The target is a WYL domain-containing protein from Bacillaceae, possibly just one domain of it: MTNLLMRCIQERAAIEMIYLSEKGVISHRLITPYSFDGKLITAYCAVRKQIRTFELKNILSVQFRFLPS

The starting binder is an antibody Fv: VH: EVQLVESGAEVKKPGSSVKVSCKASGGSFSNHLYSWVRQAPGQGLEWMGRIYPSNGSTRYAQKFQGRVTITADESTSTAYMELSSLRSEDTAVYYCARHKIVGGLIFMAYWGQGTTVTVSS VL: QSALTQPASVSGSLGQSVTISCTGTSSDVGRYFYVSWYQQHPGKAPNLMIYDTNRASGVSNRFSGSKSGNTASLTISGLQAEDEADYYCSSLGSDGKEVFGGGTKLTVL

Structure prediction before any mutation:
Amino acid sequence: MTNLLMRCIQERAAIEMIYLSEKGVISHRLITPYSFDGKLITAYCAVRKQIRTFELKNILSVQFRFLPS
Amino acid sequence: EVQLVESGAEVKKPGSSVKVSCKASGGSFSNHLYSWVRQAPGQGLEWMGRIYPSNGSTRYAQKFQGRVTITADESTSTAYMELSSLRSEDTAVYYCARHKIVGGLIFMAYWGQGTTVTVSS
Amino acid sequence: QSALTQPASVSGSLGQSVTISCTGTSSDVGRYFYVSWYQQHPGKAPNLMIYDTNRASGVSNRFSGSKSGNTASLTISGLQAEDEADYYCSSLGSDGKEVFGGGTKLTVL
């Protein structure tokens, strides 16, 4: 997961993420990650149209997704 | 290969508690979802709750809210389900299951062998 | 999604096809309705057969899953005696809770 995440940051690639909050709510999100500090991911969230932070420990899965050129 | 091994059968009195264990092997532990599902004799499957060990979050079916506690021990790769204030209706087989995620789909791919809990006076 | 409805029983003759339905009550606009299907023989743990419309590893191609709207279907073709079992659908709701359908007993005639 970490290696894929760092590659997506370098390539400005979108990823599909399954995120599980500490309250137990599961959500599917499309994000474009900008940075990762080892615990927190800063990313653009397309659905919310805003920049958000996500905790790595809360990520169930990620899938690499290329943007159409 | 992923394996889930549950603790042995239990006979309990009404009003007591039971704690069933589920030891996972064949991969990482903390980054997977684990559910508990029970089945009373002659009845269907009933989802009780789930834990994500990585962040400790739990989710419980409303029917069991307040009576069920699901925990995990990362050092032993073991999930636990504790059901309190037992009554005869809690007599069932208790399964643990580990989810798998493929293409954004989440499903219970791996199952323990089941633990029979009998509640009788 | 709070409930999944399955018929209590279905039956079919050897070599025929049978379809088991699973209907949710969700009107979720996300179009994320999917179920997983589990087969359970007496005294055994459930066994994953289908996730959404995909067969689980090692599952015979006689088993197929489909969906339309809020209804998912499990179709078993070329019925064999070993297909006689209980079948459950399950889904994950937007509230993070999971639910099983009531189960369907398949009888092979």
């Amino acid at each position: 997961m970490t290696n894929l995440l760092m590659r997506c940051i370098q390539e400005r690639a979108a990823i599909e993420m399954i995120y599980l909050s500490e309250k137990g709510v599961i959500s599917h999100r499309l994000i474009t990650p900008y940075s990762f500090d080892g615990k927190l991911i800063t990313a653009y969230c397309a659905v919310r149209k805003q920049i958000r932070t996500f905790e790595l420990k809360n990520i169930l899965s990620v899938q690499f997704r290329f943007l159409p050129s | 290969e992923v394996q889930l091994v549950e603790s042995g059968a239990e006979v309990k009195k009404p009003g007591s508690s039971v704690k069933v264990s589920c030891k996972a092997s064949g991969g990482s532990f903390s980054n997977h979802l684990y559910s508990w599902v029970r089945q009373a004799p002659g009845q269907g499957l009933e989802w009780m709750g789930r834990i994500y060990p990585s962040n400790g979050s739990t989710r419980y079916a409303q029917k069991f809210q307040g009576r069920v506690t699901i925990t995990a021990d990362e050092s032993t790769s073991t999930a636990y389900m504790e059901l309190s204030s037992l009554r005869s209706e809690d007599t069932a087989v208790y399964y643990c299951a580990r989810h798998k995620i493929v293409g954004g789909l989440i499903f219970m791919a791996y199952w323990g062998q089941g633990t029979t809990v009998t509640v009788s006076s | 999604q709070s409930a999944l409805t399955q018929p209590a029983s279905v039956s079919g003759s050897l070599g025929q096809s049978v379809t088991i339905s699973c209907t949710g009550t969700s009107s979720d606009v996300g179009r994320y309705f999917y179920v997983s299907w589990y087969q359970q023989h007496p005294g055994k743990a459930p066994n994953l057969m289908i996730y959404d419309t995909n067969r689980a590893s090692g599952v015979s191609n006689r088993f197929s899953g489909s969906k339309s709207g809020n209804t998912a279907s499990l179709t078993i073709s070329g019925l064999q005696a070993e297909d006689e079992a209980d079948y459950y659908c399950s889904s994950l709701g937007s509230d993070g809770k999971e639910v099983f359908g009531g189960g369907t007993k398949l009888t092979v005639l």

The site is mostly β-strand, with hydrophobic Ile18, Leu20, Ile26 and Leu60, a loop at Glu22 and Lys23, and a helical stretch carrying Lys57 and Asn58. Target residues have no prefix; H: and L: mark the binder's heavy and light chains, each numbered sequentially rather than by an antibody scheme. At the outset, CDR-H2 covers Leu20, Glu22 and the helical residues, while CDR-H3 lies against Ile18, Ile26, Leu60 and Ser61. All structures and outcomes here are computed predictions, untested by experiment.

The first mutant combines H:Tyr52Phe and H:Asn55Arg in CDR-H2, and there is reason to expect binding about as strong as at the start. Removing the tyrosine hydroxyl removes a hydrogen bond to the Ile59 backbone, and the asparagine's bonds to Leu20 and Asn58 go too. Both new side chains rest only against Leu20. The binder shifts, however, bringing H:Leu33 onto Ile26 and letting H:Ser57 bond to the Gly24 backbone, which may compensate. The starting design remains the parent.

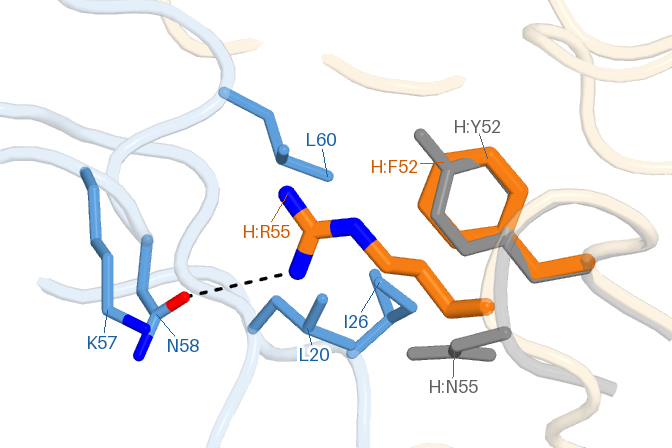
H:Tyr52Phe and H:Asn55Arg near Leu20, Asn58 and Leu60, with the old binder laid onto the new pose, old side chains gray, new ones orange and target residues blue. Dashes in these pictures mark polar contacts in a single prediction; the discussion ignores those that don't recur across predictions.

With H:Ser57Ile in CDR-H2 and H:Gly104Leu in CDR-H3, predicted affinity goes up. The isoleucine keeps the serine's contact with Glu22 and adds Leu20. Where glycine only grazed Ile18 and His28, leucine lies against both, reaches Glu16 and Met17, and hydrogen-bonds to His28 through its backbone. Elsewhere, H:Arg50 engages Gly24 and Ile26, H:Leu33 trades Leu60 for Ile26, and H:Tyr52 lets go of Asn58 and Ile59. Burying more nonpolar surface plausibly explains the gain, though neither substitution can be credited alone. This mutant becomes the parent.

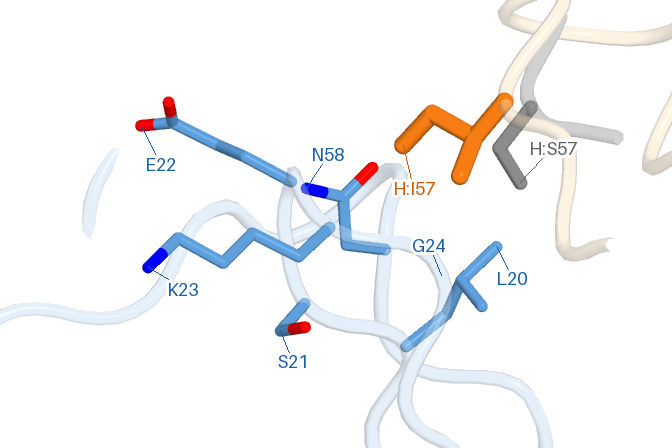
H:Ser57Ile beside Asn58 and the target stretch from Leu20 to Gly24.

For binding, H:Leu33Ala with H:Asn55Ile is predicted to be severely detrimental. In the parent, H:Leu33 of CDR-H1 touches Ile26 and H:Asn55 hydrogen-bonds to Asn58. Alanine is probably too short for the first job, and isoleucine has no polar side chain for the second. The mutant cannot be placed reliably on the target, so this reasoning rests on the parent's structure.

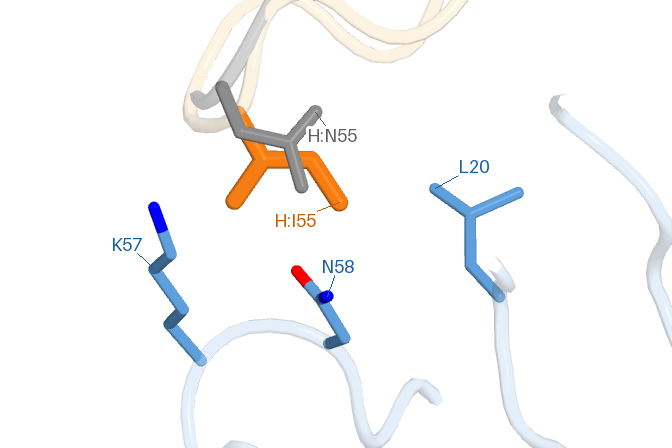
H:Asn55Ile laid onto the parent's pose, near Leu20, Lys57 and Asn58.

Once H:Ile57Leu and H:Ile106Phe are made, the binder is expected to grip more loosely than the parent. Leucine at H:57 keeps the same partners, Leu20 and Glu22. In CDR-H3, H:Ile106 spans Ile18 and Ile26, whereas phenylalanine retains only Ile26. The flat ring may fit this aliphatic patch less well, although the altered branching at H:57 could also contribute.

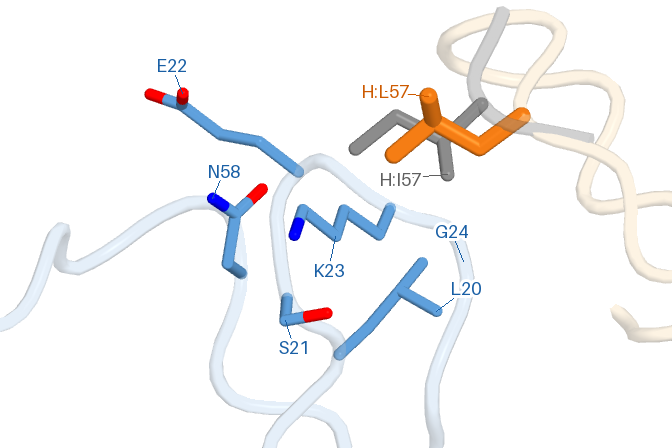
H:Ile57Leu with Leu20, Glu22 and neighbouring target residues.

H:Arg50Leu and H:Thr58Trp, both in CDR-H2, probably leave predicted binding about as tight as before. Leucine keeps the Ile26 contact but cannot reproduce the arginine's hydrogen bond to the Gly24 backbone, suggesting that this bond is dispensable. Tryptophan, for all its bulk, only skims Lys23 and Gly24, as threonine does. H:Asn55 gains a bond to the Lys57 backbone, and H:Leu104 loses its packing against His28. Neither substitution is kept.

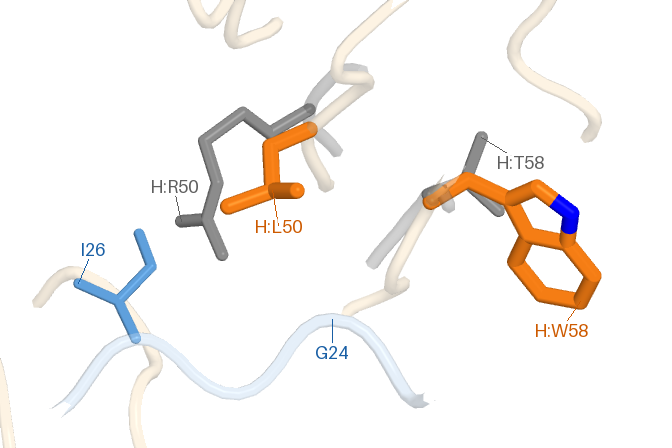
H:Arg50Leu and H:Thr58Trp with Gly24 and Ile26.

There is reason to expect that H:Leu33Pro with H:Tyr52Asn weakens binding. Proline scarcely reaches Ile26, on which the leucine sits. Asparagine still meets Leu20, but gives up Leu60, which the tyrosine ring also covers. Both changes withdraw nonpolar surface from the hydrophobic strands, a likely source of the loss.

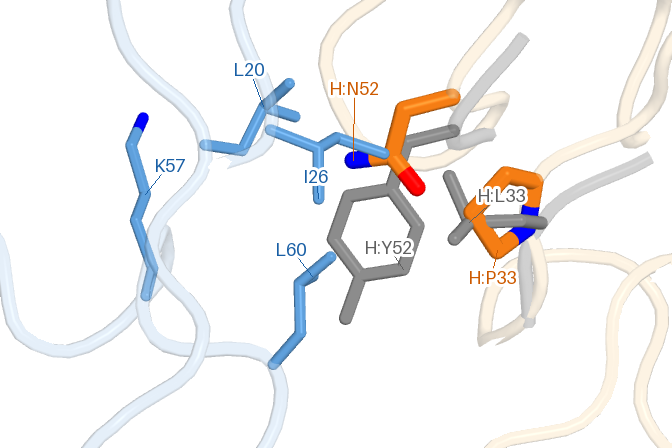
H:Leu33Pro and H:Tyr52Asn among Leu20, Ile26, Lys57 and Leu60.

Predicted affinity for the H:Tyr52Phe and H:Ile57Thr mutant goes down. Here phenylalanine preserves the ring's contacts with both Leu20 and Leu60. Threonine is β-branched like isoleucine but smaller and more polar, and it holds Leu20 while losing Glu22. The contacts point toward H:57, though a cost from the missing tyrosine hydroxyl cannot be excluded.

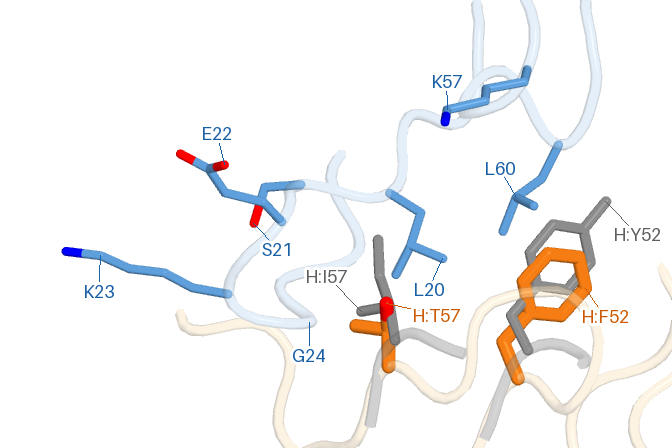
H:Tyr52Phe and H:Ile57Thr near Leu20, Glu22 and Leu60.

Together, H:Asn55Arg and H:Leu104Ile are detrimental to modelled binding. Arginine keeps the hydrogen bond to Asn58 and adds salt bridges to Glu22 and Glu55. Isoleucine still touches Ile18 and His28, but loses Glu16, Met17 and the backbone hydrogen bond to His28. L:Tyr32 also leaves His28, while H:Leu33 picks up Leu60 and H:Ile101 picks up Ser61. My reading is that branching next to the backbone at H:104 seats the loop poorly, outweighing whatever the salt bridges offer.

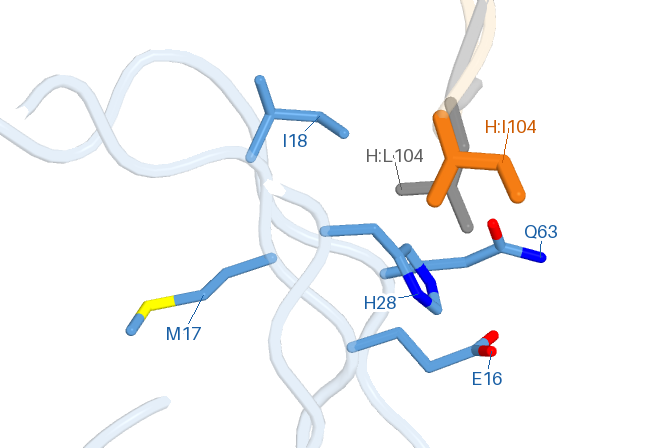
H:Leu104Ile with Glu16, Met17, Ile18, His28 and Gln63.

With H:Arg50Ser and H:Ile57Thr in place, the binder is predicted to hold on far more loosely than the parent. The arginine reaches both the Gly24 backbone and Ile26, whereas serine makes no lasting contact. Threonine now touches Gly24 instead of Leu20 and Glu22. Shortening both side chains probably leaves CDR-H2 with too little packing on either side of the target's loop.

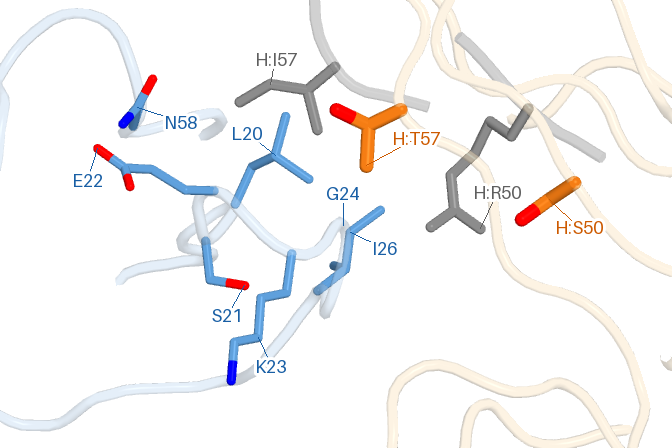
H:Arg50Ser and H:Ile57Thr around Leu20, Glu22, Gly24 and Ile26.

H:Ile57Lys with H:Leu104Gln probably leaves the modelled complex less tightly bound. Lysine keeps Leu20 and Glu22 and forms a salt bridge with the latter. Glutamine retains Glu16, Met17 and the backbone bond to His28, exchanging packing against Ile18 and His28 for Gln63. These contacts do not clearly explain the decline; the cost of stripping water from two polar side chains is one possibility.

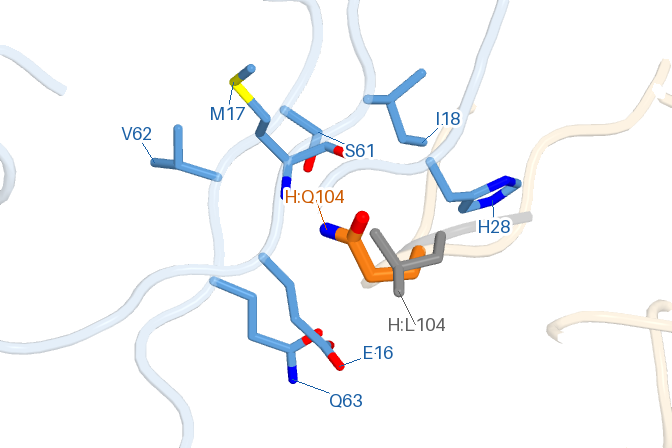
H:Leu104Gln near Glu16, Met17, Ile18, His28 and Gln63.

We can expect H:Val102Leu and L:Asp95Glu to make binding neither stronger nor weaker. Each adds one carbon without changing chemical character. Neither residue at H:102 in CDR-H3 steadily engages the target, and either acid at L:95 in CDR-L3 merely brushes Val25. There seems little to gain or lose from such peripheral changes, and the parent stays.

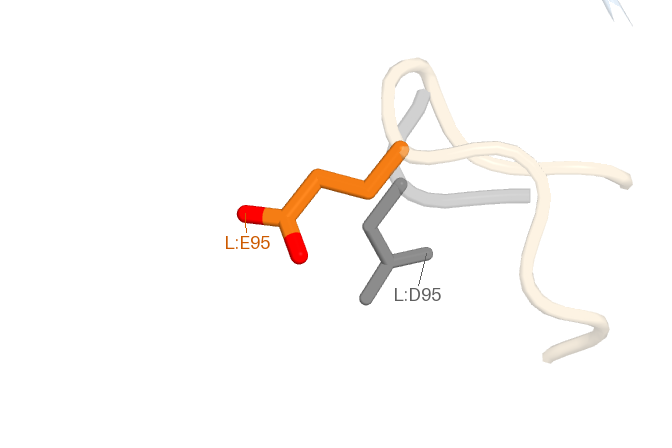
L:Asp95Glu, with no target residue close enough to draw.

The light-chain pair L:Arg31Ser and L:Gly96Ile is computed to be highly detrimental. In the parent, L:Arg31 of CDR-L1 forms a salt bridge with Glu16, despite lying near the like-charged Arg65, and serine cannot replace that bridge. L:Gly96 of CDR-L3 lightly touches Gly24, Val25 and Ile26, where isoleucine might crowd the interface or strain the loop. No dependable bound structure emerges, so both ideas remain conjecture.

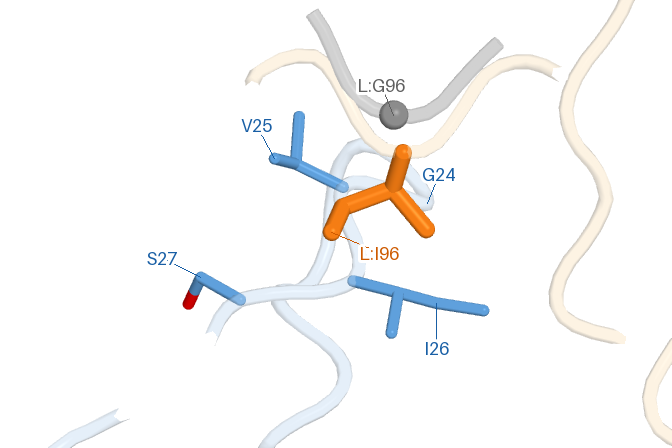
L:Gly96Ile laid onto the parent's pose, beside Gly24, Val25, Ile26 and Ser27.

After H:Arg59Gln and H:Gly103Gln, the predicted grip is about as tight as the parent's. Glutamine at H:59 stays against Gly24 but drops the hydrogen bond to the Lys23 backbone. H:103 bonds to Ser61 through its own backbone, which presumably explains why the bond survives adding a side chain. H:Leu104 loses its packing against His28, with no evident net penalty. The parent is retained.

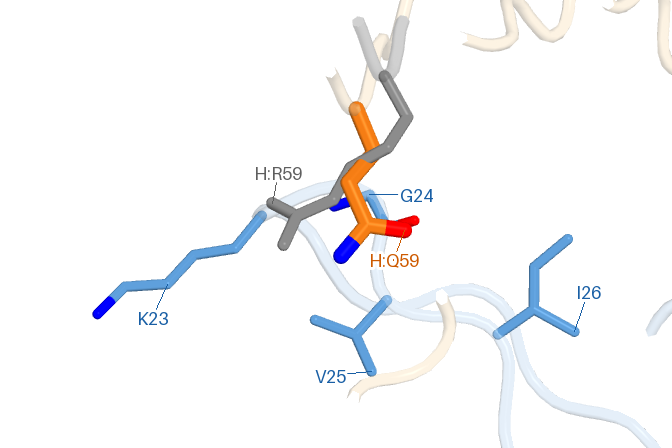
H:Arg59Gln alongside Lys23, Gly24, Val25 and Ile26.

H:Ile57Met and H:Leu104Tyr are predicted to leave the binder attached far less tightly. They replace the branched side chains that cover Leu20 and Glu22 on one side, and Glu16, Met17, Ile18 and His28 on the other. Tyrosine may be too bulky and methionine too flexible, but the mutant's position on the target is too uncertain for contacts to settle the matter.

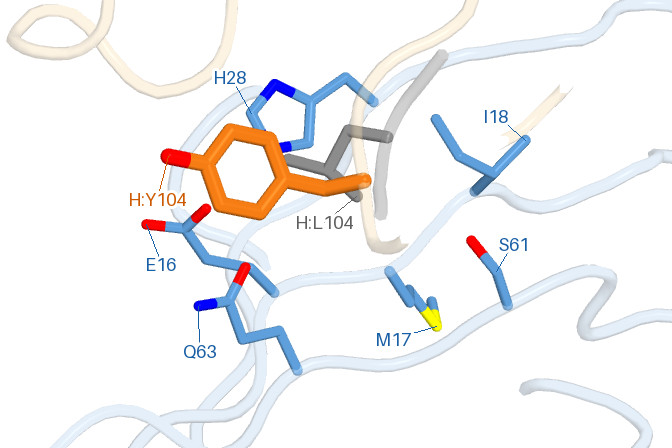
H:Leu104Tyr with Glu16, Met17, Ile18, His28, Ser61 and Gln63.

There is reason to expect that H:Asn55Arg with L:Lys97Asn strengthens binding. Asparagine at H:55 offers only a hydrogen bond to Asn58. Arginine keeps it, forms salt bridges with Glu22 and Glu55, and lies against Lys57 despite their shared charge. Neither residue at L:97 in CDR-L3 makes a persistent contact. H:Leu104 stops packing against His28 but keeps its backbone bond there. The salt bridges are the likeliest source of the gain, though an indirect effect of L:97 is possible. Both substitutions are carried forward.

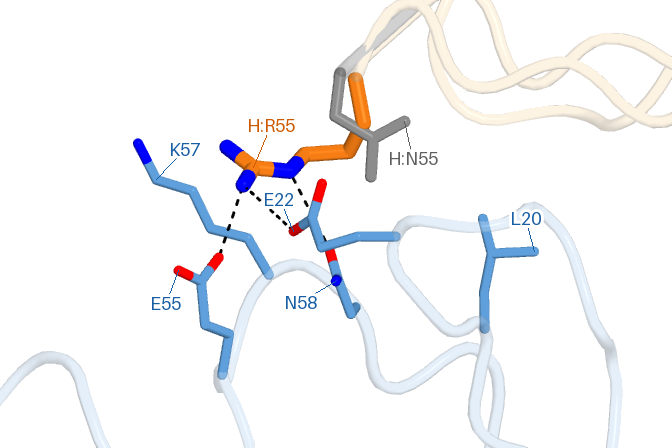
H:Asn55Arg among Leu20, Glu22, Glu55, Lys57 and Asn58.

The best design of the series carries H:Asn55Arg, H:Ser57Ile, H:Gly104Leu and L:Lys97Asn. It is predicted to bind far better than the start, with moderate confidence in the modelled interface.

Its sequence is: VH: EVQLVESGAEVKKPGSSVKVSCKASGGSFSNHLYSWVRQAPGQGLEWMGRIYPSRGITRYAQKFQGRVTITADESTSTAYMELSSLRSEDTAVYYCARHKIVGLLIFMAYWGQGTTVTVSS VL: QSALTQPASVSGSLGQSVTISCTGTSSDVGRYFYVSWYQQHPGKAPNLMIYDTNRASGVSNRFSGSKSGNTASLTISGLQAEDEADYYCSSLGSDGNEVFGGGTKLTVL

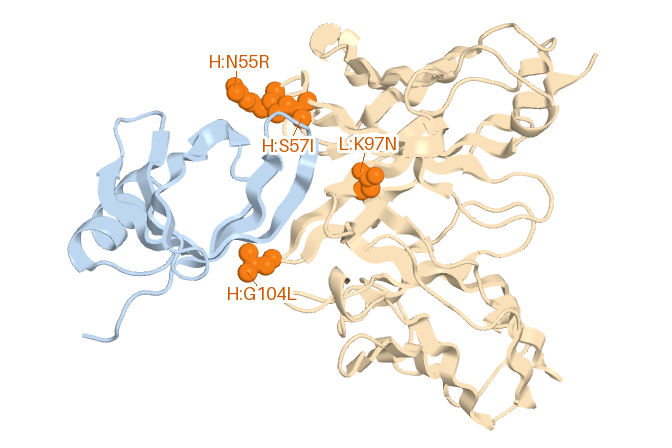
The whole final complex, with the target pale blue, the binder pale orange and side chains that differ from the start as orange spheres.

Against this target, the predictions favor nonpolar packing across the strands, supplied mainly by the heavy chain. H:Leu33, H:Arg50 and L:Leu92 gather on Ile26, an aromatic ring at H:52 spans Leu20 and Leu60, and H:Ile101 also covers Leu60. Isoleucine is favored at H:57, against Leu20 and Glu22, and leucine at H:104, where it ends up against Glu16, Met17 and Gln63. The backbones of H:103 and H:104 bond to Ser61 and His28. Arginine at H:55 suits the acidic pair Glu22 and Glu55, but context matters: it accompanies a gain only with H:Tyr52, H:Ile57 and H:Leu104 in place.

Because every mutant carries two substitutions, the warnings apply to pairs. The predictions disfavor those that shrink H:33, remove the ring at H:52, replace H:Ile57 or H:Leu104 even with an isomer, or put phenylalanine at H:106. They accept the pair with leucine at H:50, which still reaches Ile26, but not the pair with serine. On the light chain, they argue against removing the charge at L:31 while adding bulk at L:96.